Student: The target is an XRE family transcriptional regulator from Microbacteriaceae, and the site is a mostly helical surface with a few loop residues.

Its sequence is: MTITTAEQWTQYCRMLGENLSTARAARGLSQEQVARAAGLATFTYQKLEKGESNPGSPANPRLHTLVSLALVLNLELATMLPSAALAKA

The starting nanobody, numbered sequentially rather than by an antibody scheme, is: QLQLQESGPGLVKPSETLSLTCTVSGGSVDETGILFGWIRQPPGKGLEWIGHIIAAIRTQYNPSLENRVTISVDTSKNQFSLKLSSVTAADTAVYYCARASVHSFLFGLYDYRGQGTLVTVSS

Structure prediction before any mutation:
């Protein structure tokens, strides 16, 4: 089954948001606590957990943001990022 | 200009608690995306990370020390502190307080460090 590149990216961003939410909850942290520790506005972090940057737009966090979250959540970045399927129709 | 100054007793008896305070000036101890922490250097050895607190919320400790270490913050005094319980002679070291951004610390880099204070554990 083939989905569009835009749908694949949207799905990847939702998976990243789920990974972030799961890791945060396992550590007993609120979204506000993670955001403050990572140097993000709380609203910005909340959107990342939903896989969004703006309504209807998938997330595109900067590398510095991902690195900061990995430290705050005590995760390897590779574990925090979803696995992506190789692009093949 | 940001400055960090350690204070506390230079001599601690074995089995007691080592207690140090770091006073932060020219910056805020609860700044978002910033960590403040403690490192130490035993005589003739390299630097050892003890632990830190991020944005006055999230503490992380060196696993080898975590059952003996507490790091806390007093935002009203703009200070953070170290308590290390049940000390032995192995805890004799120069102790430094330090500051980093969360992304710089991933690479082990501090952007500010205090002058350090020698703490000797001795009867």
């Amino acid at each position: 089954m083939t989905i569009t590149t835009a749908e694949q990216w949207t799905q990847y961003c939702r998976m990243l948001g789920e990974n972030l939410s799961t890791a945060r909850a396992a550590r007993g942290l609120s979204q506000e606590q993670v955001a403050r520790a990572a140097g993000l506005a709380t609203f910005t972090y909340q959107k990342l957990e939903k896989g969004e940057s703006n309504p209807g737009s998938p997330a595109n966090p900067r590398l510095h943001t991902l690195v900061s979250l990995a430290l705050v959540l005590n995760l390897e970045l590779a574990t925090m990022l979803p696995s992506a399927a190789l692009a093949k129709a | 200009q940001l400055q960090l100054q350690e204070s506390g007793p230079g001599l601690v008896k074995p089995s007691e608690t080592l207690s140090l305070t770091c006073t932060v000036s020219g910056g805020s101890v609860d700044e978002t995306g910033i960590l403040f922490g403690w490192i130490r250097q035993p005589p003739g050895k390299g630097l050892e990370w003890i632990g830190h607190i991020i944005a006055a919320i999230r503490t992380q400790y060196n696993p080898s020390l975590e059952n003996r270490v507490t790091i806390s913050v007093d935002t009203s005094k703009n200070q953070f502190s170290l308590k290390l319980s049940s000390v032995t002679a192995a805890d004799t070291a120069v102790y430094y307080c330090a500051r980093a951004s969360v992304h710089s610390f991933l690479f082990g880099l501090y952007d500010y460090r205090g002058q350090g204070t020698l703490v000797t554990v001795s009867s």

How are variants judged?

Tutor: Every structure and outcome comes from computation, with nothing measured in a lab. Each variant is compared with the incumbent, the best design so far.

Student: In the binder's CDR2, Gln60 hydrogen-bonds to the backbone of target Leu71 and Val72. What does p.Gln60Met do?

Tutor: Predicted affinity is far lower, and no reliable pose emerges. Methionine lacks the amide for those bonds, which probably explains the loss.

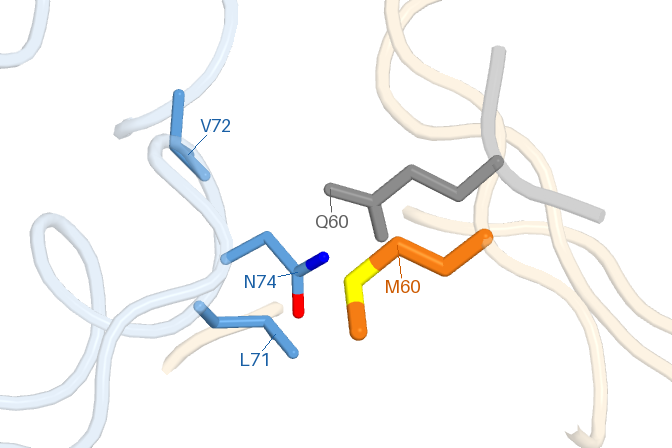
The edit p.Gln60Met is shown with the old side chain gray, the new one orange, and target Leu71, Val72 and Asn74 blue. Only one of the repeated predictions is pictured each time, with dashes for its possible hydrogen bonds; the description keeps to bonds found in a majority of the models.

Student: Gly33 in CDR1 shares a backbone-to-backbone hydrogen bond with target Arg36. What about p.Gly33His?

Tutor: The calculation strongly disfavors it and cannot place the binder with confidence. Backbones this close may leave no room for a ring.

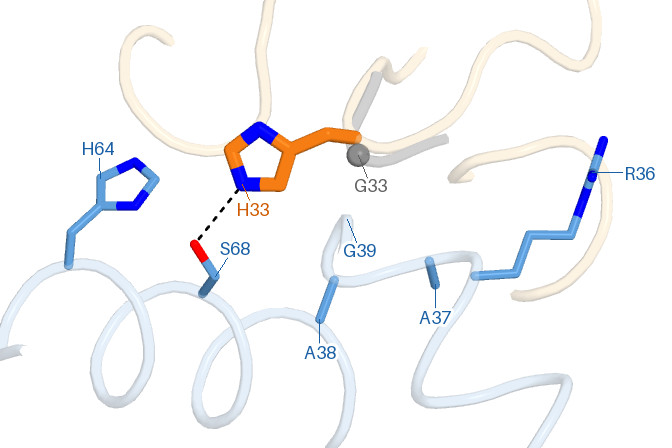
Here p.Gly33His appears with target Arg36, Ala37, Ala38 and Gly39.

Student: And p.Ala55Glu, where the CDR2 alanine only grazes target Arg36 and Ala37?

Tutor: It is predicted to be very harmful, with the pose uncertain. Despite the nearby arginine's opposite charge, glutamate may simply not fit.

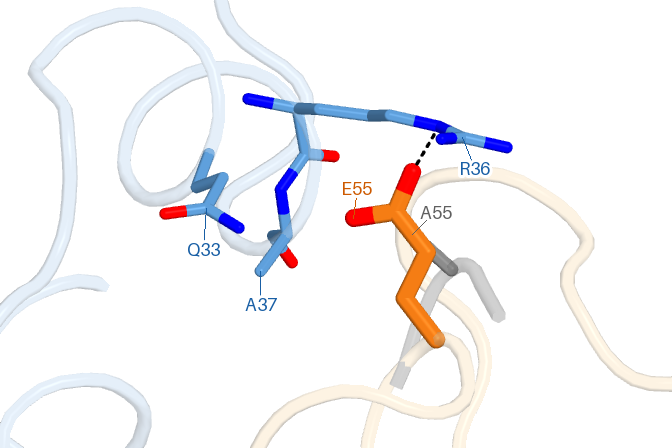
Target Gln33, Arg36 and Ala37 accompany p.Ala55Glu.

Student: Leu35 in CDR1 brushes target Leu71, while Phe105 in CDR3 rests against it. How does p.Leu35Met + p.Phe105Tyr fare?

Tutor: The pair is predicted to be neutral, so the incumbent stays. Both new residues contact Leu71, but binder Gln60 loses its bond to target Val72, perhaps cancelling any gain.

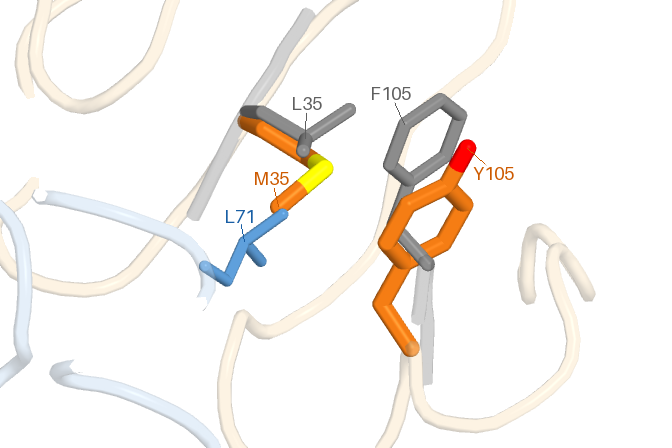
The pair p.Leu35Met + p.Phe105Tyr is drawn with target Leu71.

Student: Back at binder Ala55, beside target Arg36 and Ala37, what of p.Ala55Asp?

Tutor: Predicted affinity decreases sharply, without a dependable pose. Shortening the acid is no remedy, so even modest extra bulk, or the charge, may be unwelcome.

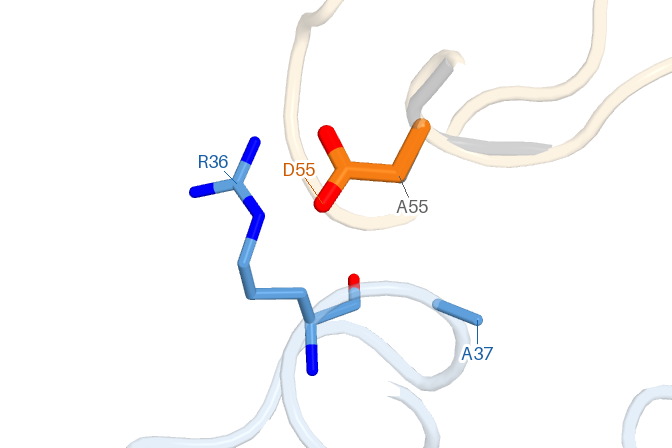
Overlaid on the incumbent's pose, p.Ala55Asp appears with target Arg36 and Ala37.

Student: Ile54 in CDR2 lies against target Ala37, and binder Leu35 skims target Leu71. What happens with p.Leu35Phe + p.Ile54Leu?

Tutor: Together they are predicted to be highly deleterious, leaving the binding geometry unresolved. Either the larger ring or the shifted branch could spoil the fit.

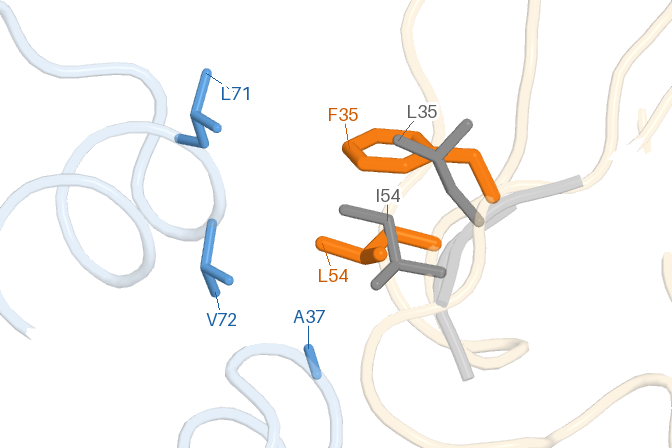
Target Ala37, Leu71 and Val72 are shown with p.Leu35Phe + p.Ile54Leu.

Student: Does p.Ala55Tyr change anything at the binder's light contact with target Arg36 and Ala37?

Tutor: Predicted affinity is much lower, and the placement is unreliable. An uncharged ring fares like both acids, suggesting that size is the shared problem.

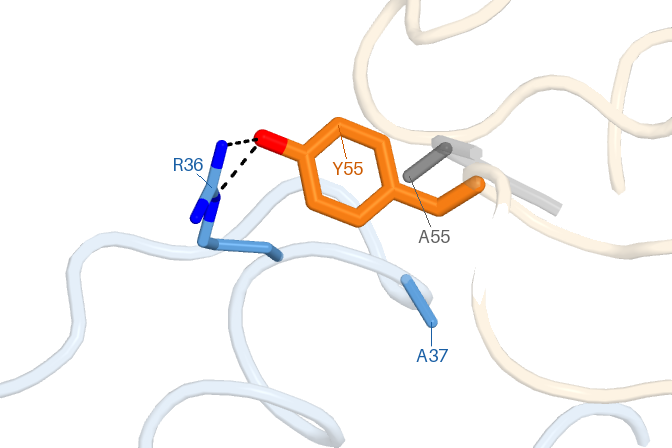
This view shows p.Ala55Tyr beside target Arg36 and Ala37.

Student: What about p.Ile54Trp, replacing the binder isoleucine that meets target Ala37?

Tutor: It is heavily disfavored by the calculation, with no trustworthy pose. The spot plausibly suits isoleucine's shape and cannot take an indole.

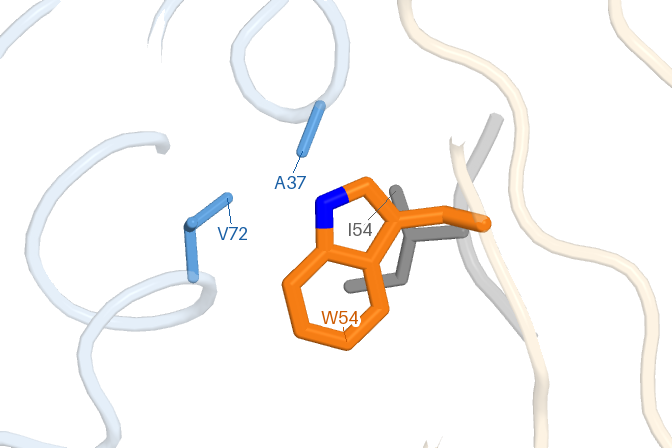
Laid onto the incumbent's pose, p.Ile54Trp is seen with target Ala37 and Val72.

Student: In CDR1, Asp30 and Gly33 both hydrogen-bond to target Arg36 through their backbones. What follows from p.Asp30Phe + p.Gly33Gln?

Tutor: Predicted affinity decreases greatly, and the complex is poorly defined. Losing glycine is my suspect, given the histidine result, though these edits are not separated.

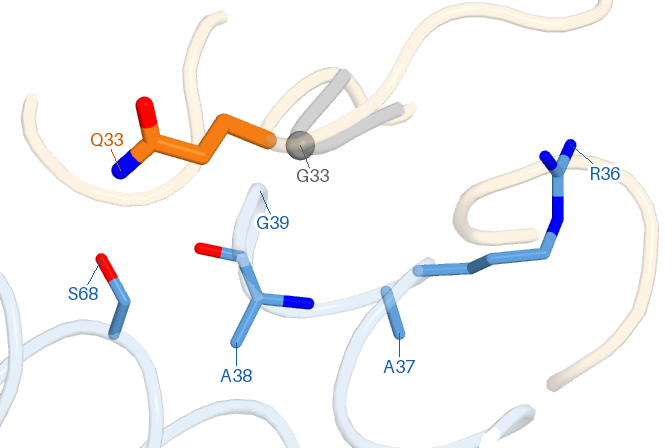
Superimposed on the incumbent's pose, p.Gly33Gln appears with target Arg36, Ala37, Ala38 and Gly39.

Student: And p.Asp30Gln alone, where the binder's backbone bonds to target Arg36?

Tutor: It is predicted to be harmless, but is not carried forward. Gln30 loses the bond and hardly reaches Arg36, so that bond seems dispensable.

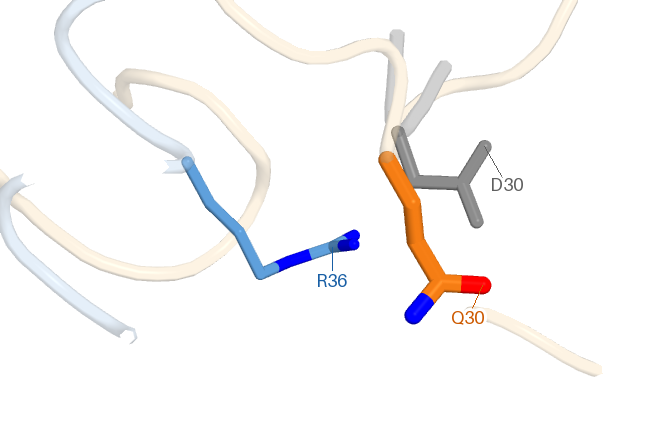
Target Arg36 is drawn beside p.Asp30Gln.

Student: Thr32 in CDR1 leans on target Arg36. Arg58 in CDR2 touches target Leu29, bonds to the Val72 backbone and sits near Arg27. What does p.Thr32Asn + p.Arg58Asn give?

Tutor: Predicted affinity is about the same, and the incumbent stands. Asn32 still meets Arg36, and Asn58 keeps the backbone bond. Relief of repulsion from Arg27 may offset the lost Leu29 contact.

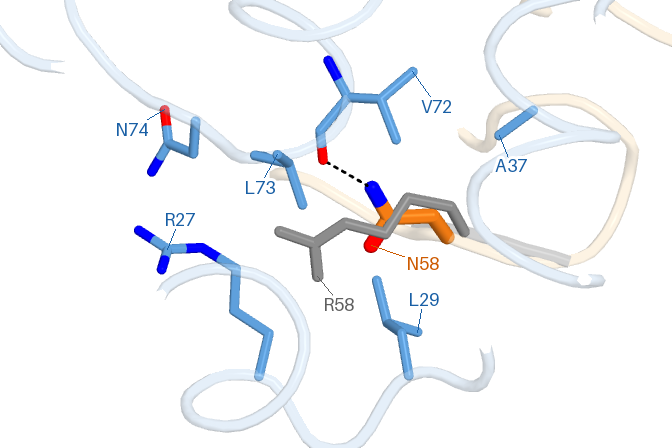
Here p.Arg58Asn is shown with target Arg27, Leu29 and Val72.

Student: Ile57 in CDR2 rests on target Gln33 and Arg36. How about p.Ile57Asp?

Tutor: That is predicted to be severely harmful, and no pose is convincing. Those polar target side chains also offer methylene groups, which a short, charged aspartate probably covers poorly.

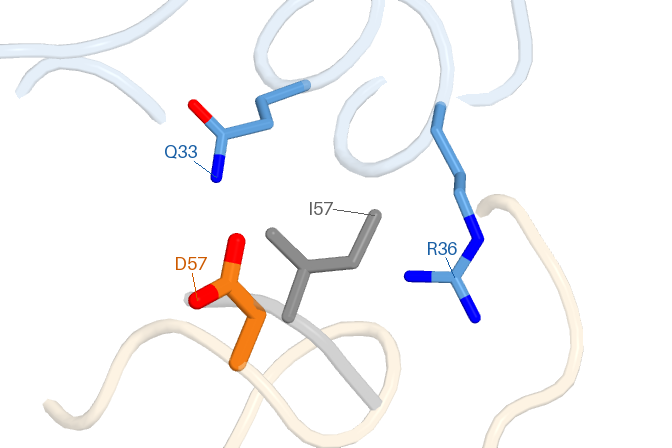
Target Gln33 and Arg36 appear with p.Ile57Asp.

Student: Val102 in CDR3 contacts target Leu71. What does p.Val102Leu do?

Tutor: Predicted affinity is higher, making this the incumbent. Leu102 keeps Leu71 and also reaches target Ala38 and Ser68, so the extra carbon apparently fills spare room.

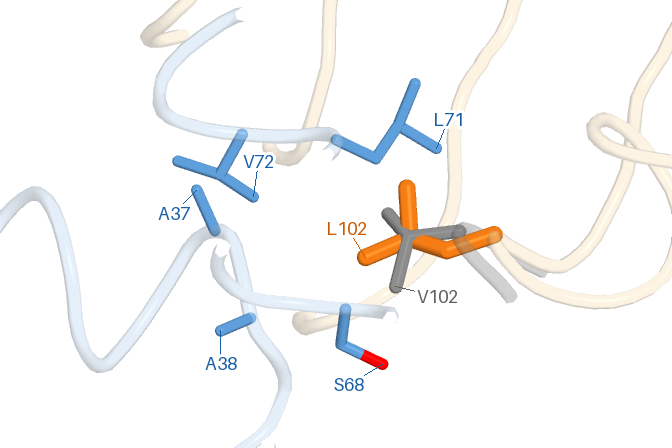
The edit p.Val102Leu is drawn among target Ala38, Ser68 and Leu71.

Student: Its CDR3 neighbor His103 lies against target His64 and hydrogen-bonds to Ser68. And p.His103Leu?

Tutor: It is predicted to be beneficial and joins the incumbent. Leu103 retains the His64 contact without the bond, suggesting that nonpolar packing matters more here.

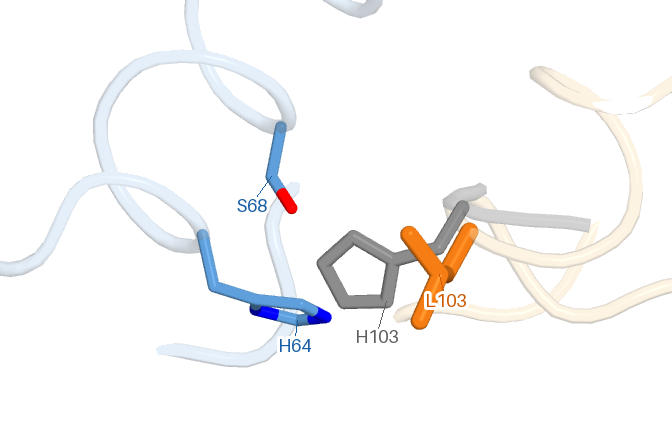
Target His64 and Ser68 accompany p.His103Leu.

Student: Binder Thr32 meets target Arg36, and binder Ile54 now touches target Ala37 and Val72. What of p.Thr32Asp + p.Ile54Leu?

Tutor: Predicted affinity is far lower, so the pair is dropped. Asp32 adds a salt bridge to Arg36, but Leu54 keeps only Val72. Both variants containing Leu54 fare badly, hinting that isoleucine's branching matters, though neither isolates it.

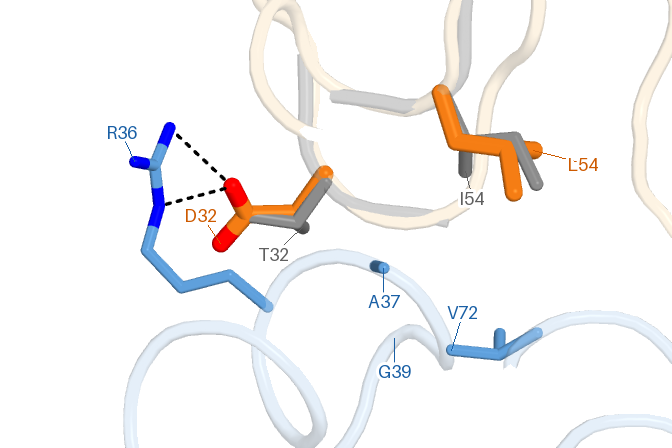
The pair p.Thr32Asp + p.Ile54Leu appears with target Arg36, Ala37 and Val72.

Student: Binder Arg58 now presses against target Arg27 while bonding to the Val72 backbone, and binder Thr32 still meets target Arg36. How does p.Thr32Asp + p.Arg58Thr fare?

Tutor: Predicted affinity increases, and both edits enter the incumbent. Asp32 forms the salt bridge, while Thr58 trades the Val72 bond for one to Arg27 and touches target Leu29. Elsewhere, binder Ala55 settles against target Ala37, the binder's Thr59 backbone bonds to Arg27, and binder Gln60 meets target Asn74. Better charge matching with both target arginines is the likely reason, but neither edit can take sole credit.

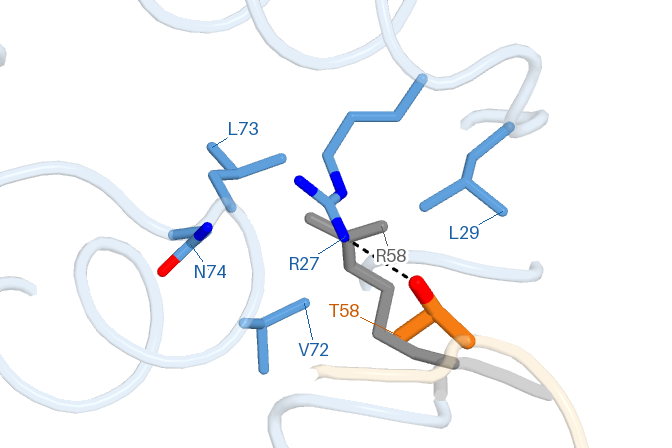
This view shows p.Arg58Thr with target Arg27, Leu29, Val72 and Asn74.

Student: Binder Ile57 covers target Gln33 and Arg36, while binder Gln60 bonds to target Leu71 and Val72 and touches Asn74. What about p.Ile57Tyr + p.Gln60Leu?

Tutor: The calculation strongly disfavors it. Tyr57 keeps both contacts, but Leu60 retains only Asn74, and binder Thr58 loses its bond to target Arg27. As with methionine, the missing amide is a plausible cause, although tyrosine may contribute.

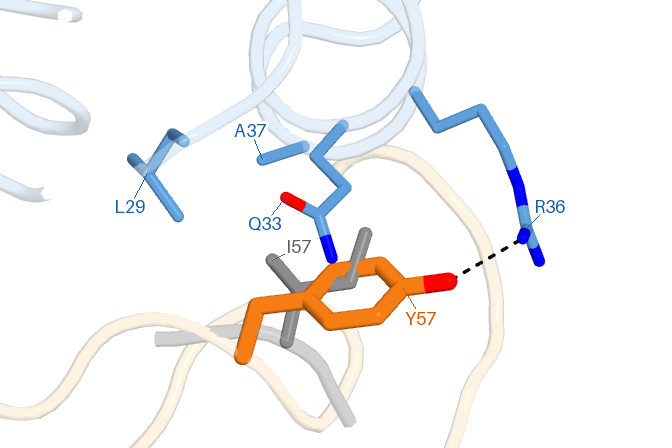
Target Leu29, Gln33, Arg36 and Ala37 are drawn with p.Ile57Tyr.

Student: Which design is best overall?

Tutor: It carries p.Thr32Asp + p.Arg58Thr + p.Val102Leu + p.His103Leu. Its predicted affinity is far higher than the start's, with moderate confidence in the modelled interface.

Its sequence is: QLQLQESGPGLVKPSETLSLTCTVSGGSVDEDGILFGWIRQPPGKGLEWIGHIIAAITTQYNPSLENRVTISVDTSKNQFSLKLSSVTAADTAVYYCARASLLSFLFGLYDYRGQGTLVTVSS

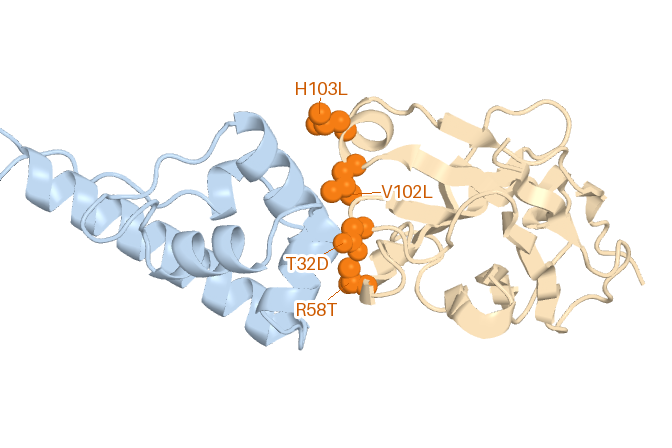
The whole final complex shows the target pale blue, the binder pale orange, and side chains that differ from the start as orange spheres.

Student: What does this target want from a binder?

Tutor: The predictions favor leucines at binder positions 102 and 103, the first ending up against target Ala38, Ser68 and Val72, the second against His64. Binder Leu106, never varied, covers target Val67. They also favor, as a pair, an acid at binder position 32 facing target Arg36 and a small, neutral hydrogen-bonding residue at 58 facing target Arg27.

Elsewhere in the binder, they favor keeping Gly33 and Ala55 small, Ile54 and Ile57 for nonpolar packing, and Gln60 for its bonds to the target backbone. They argue against added bulk at 33 or 55, reshaping 54, and removing the amide at 60. Nor is a nearby arginine reason enough for an acid: at 55 and 57, acids are predicted to be very harmful.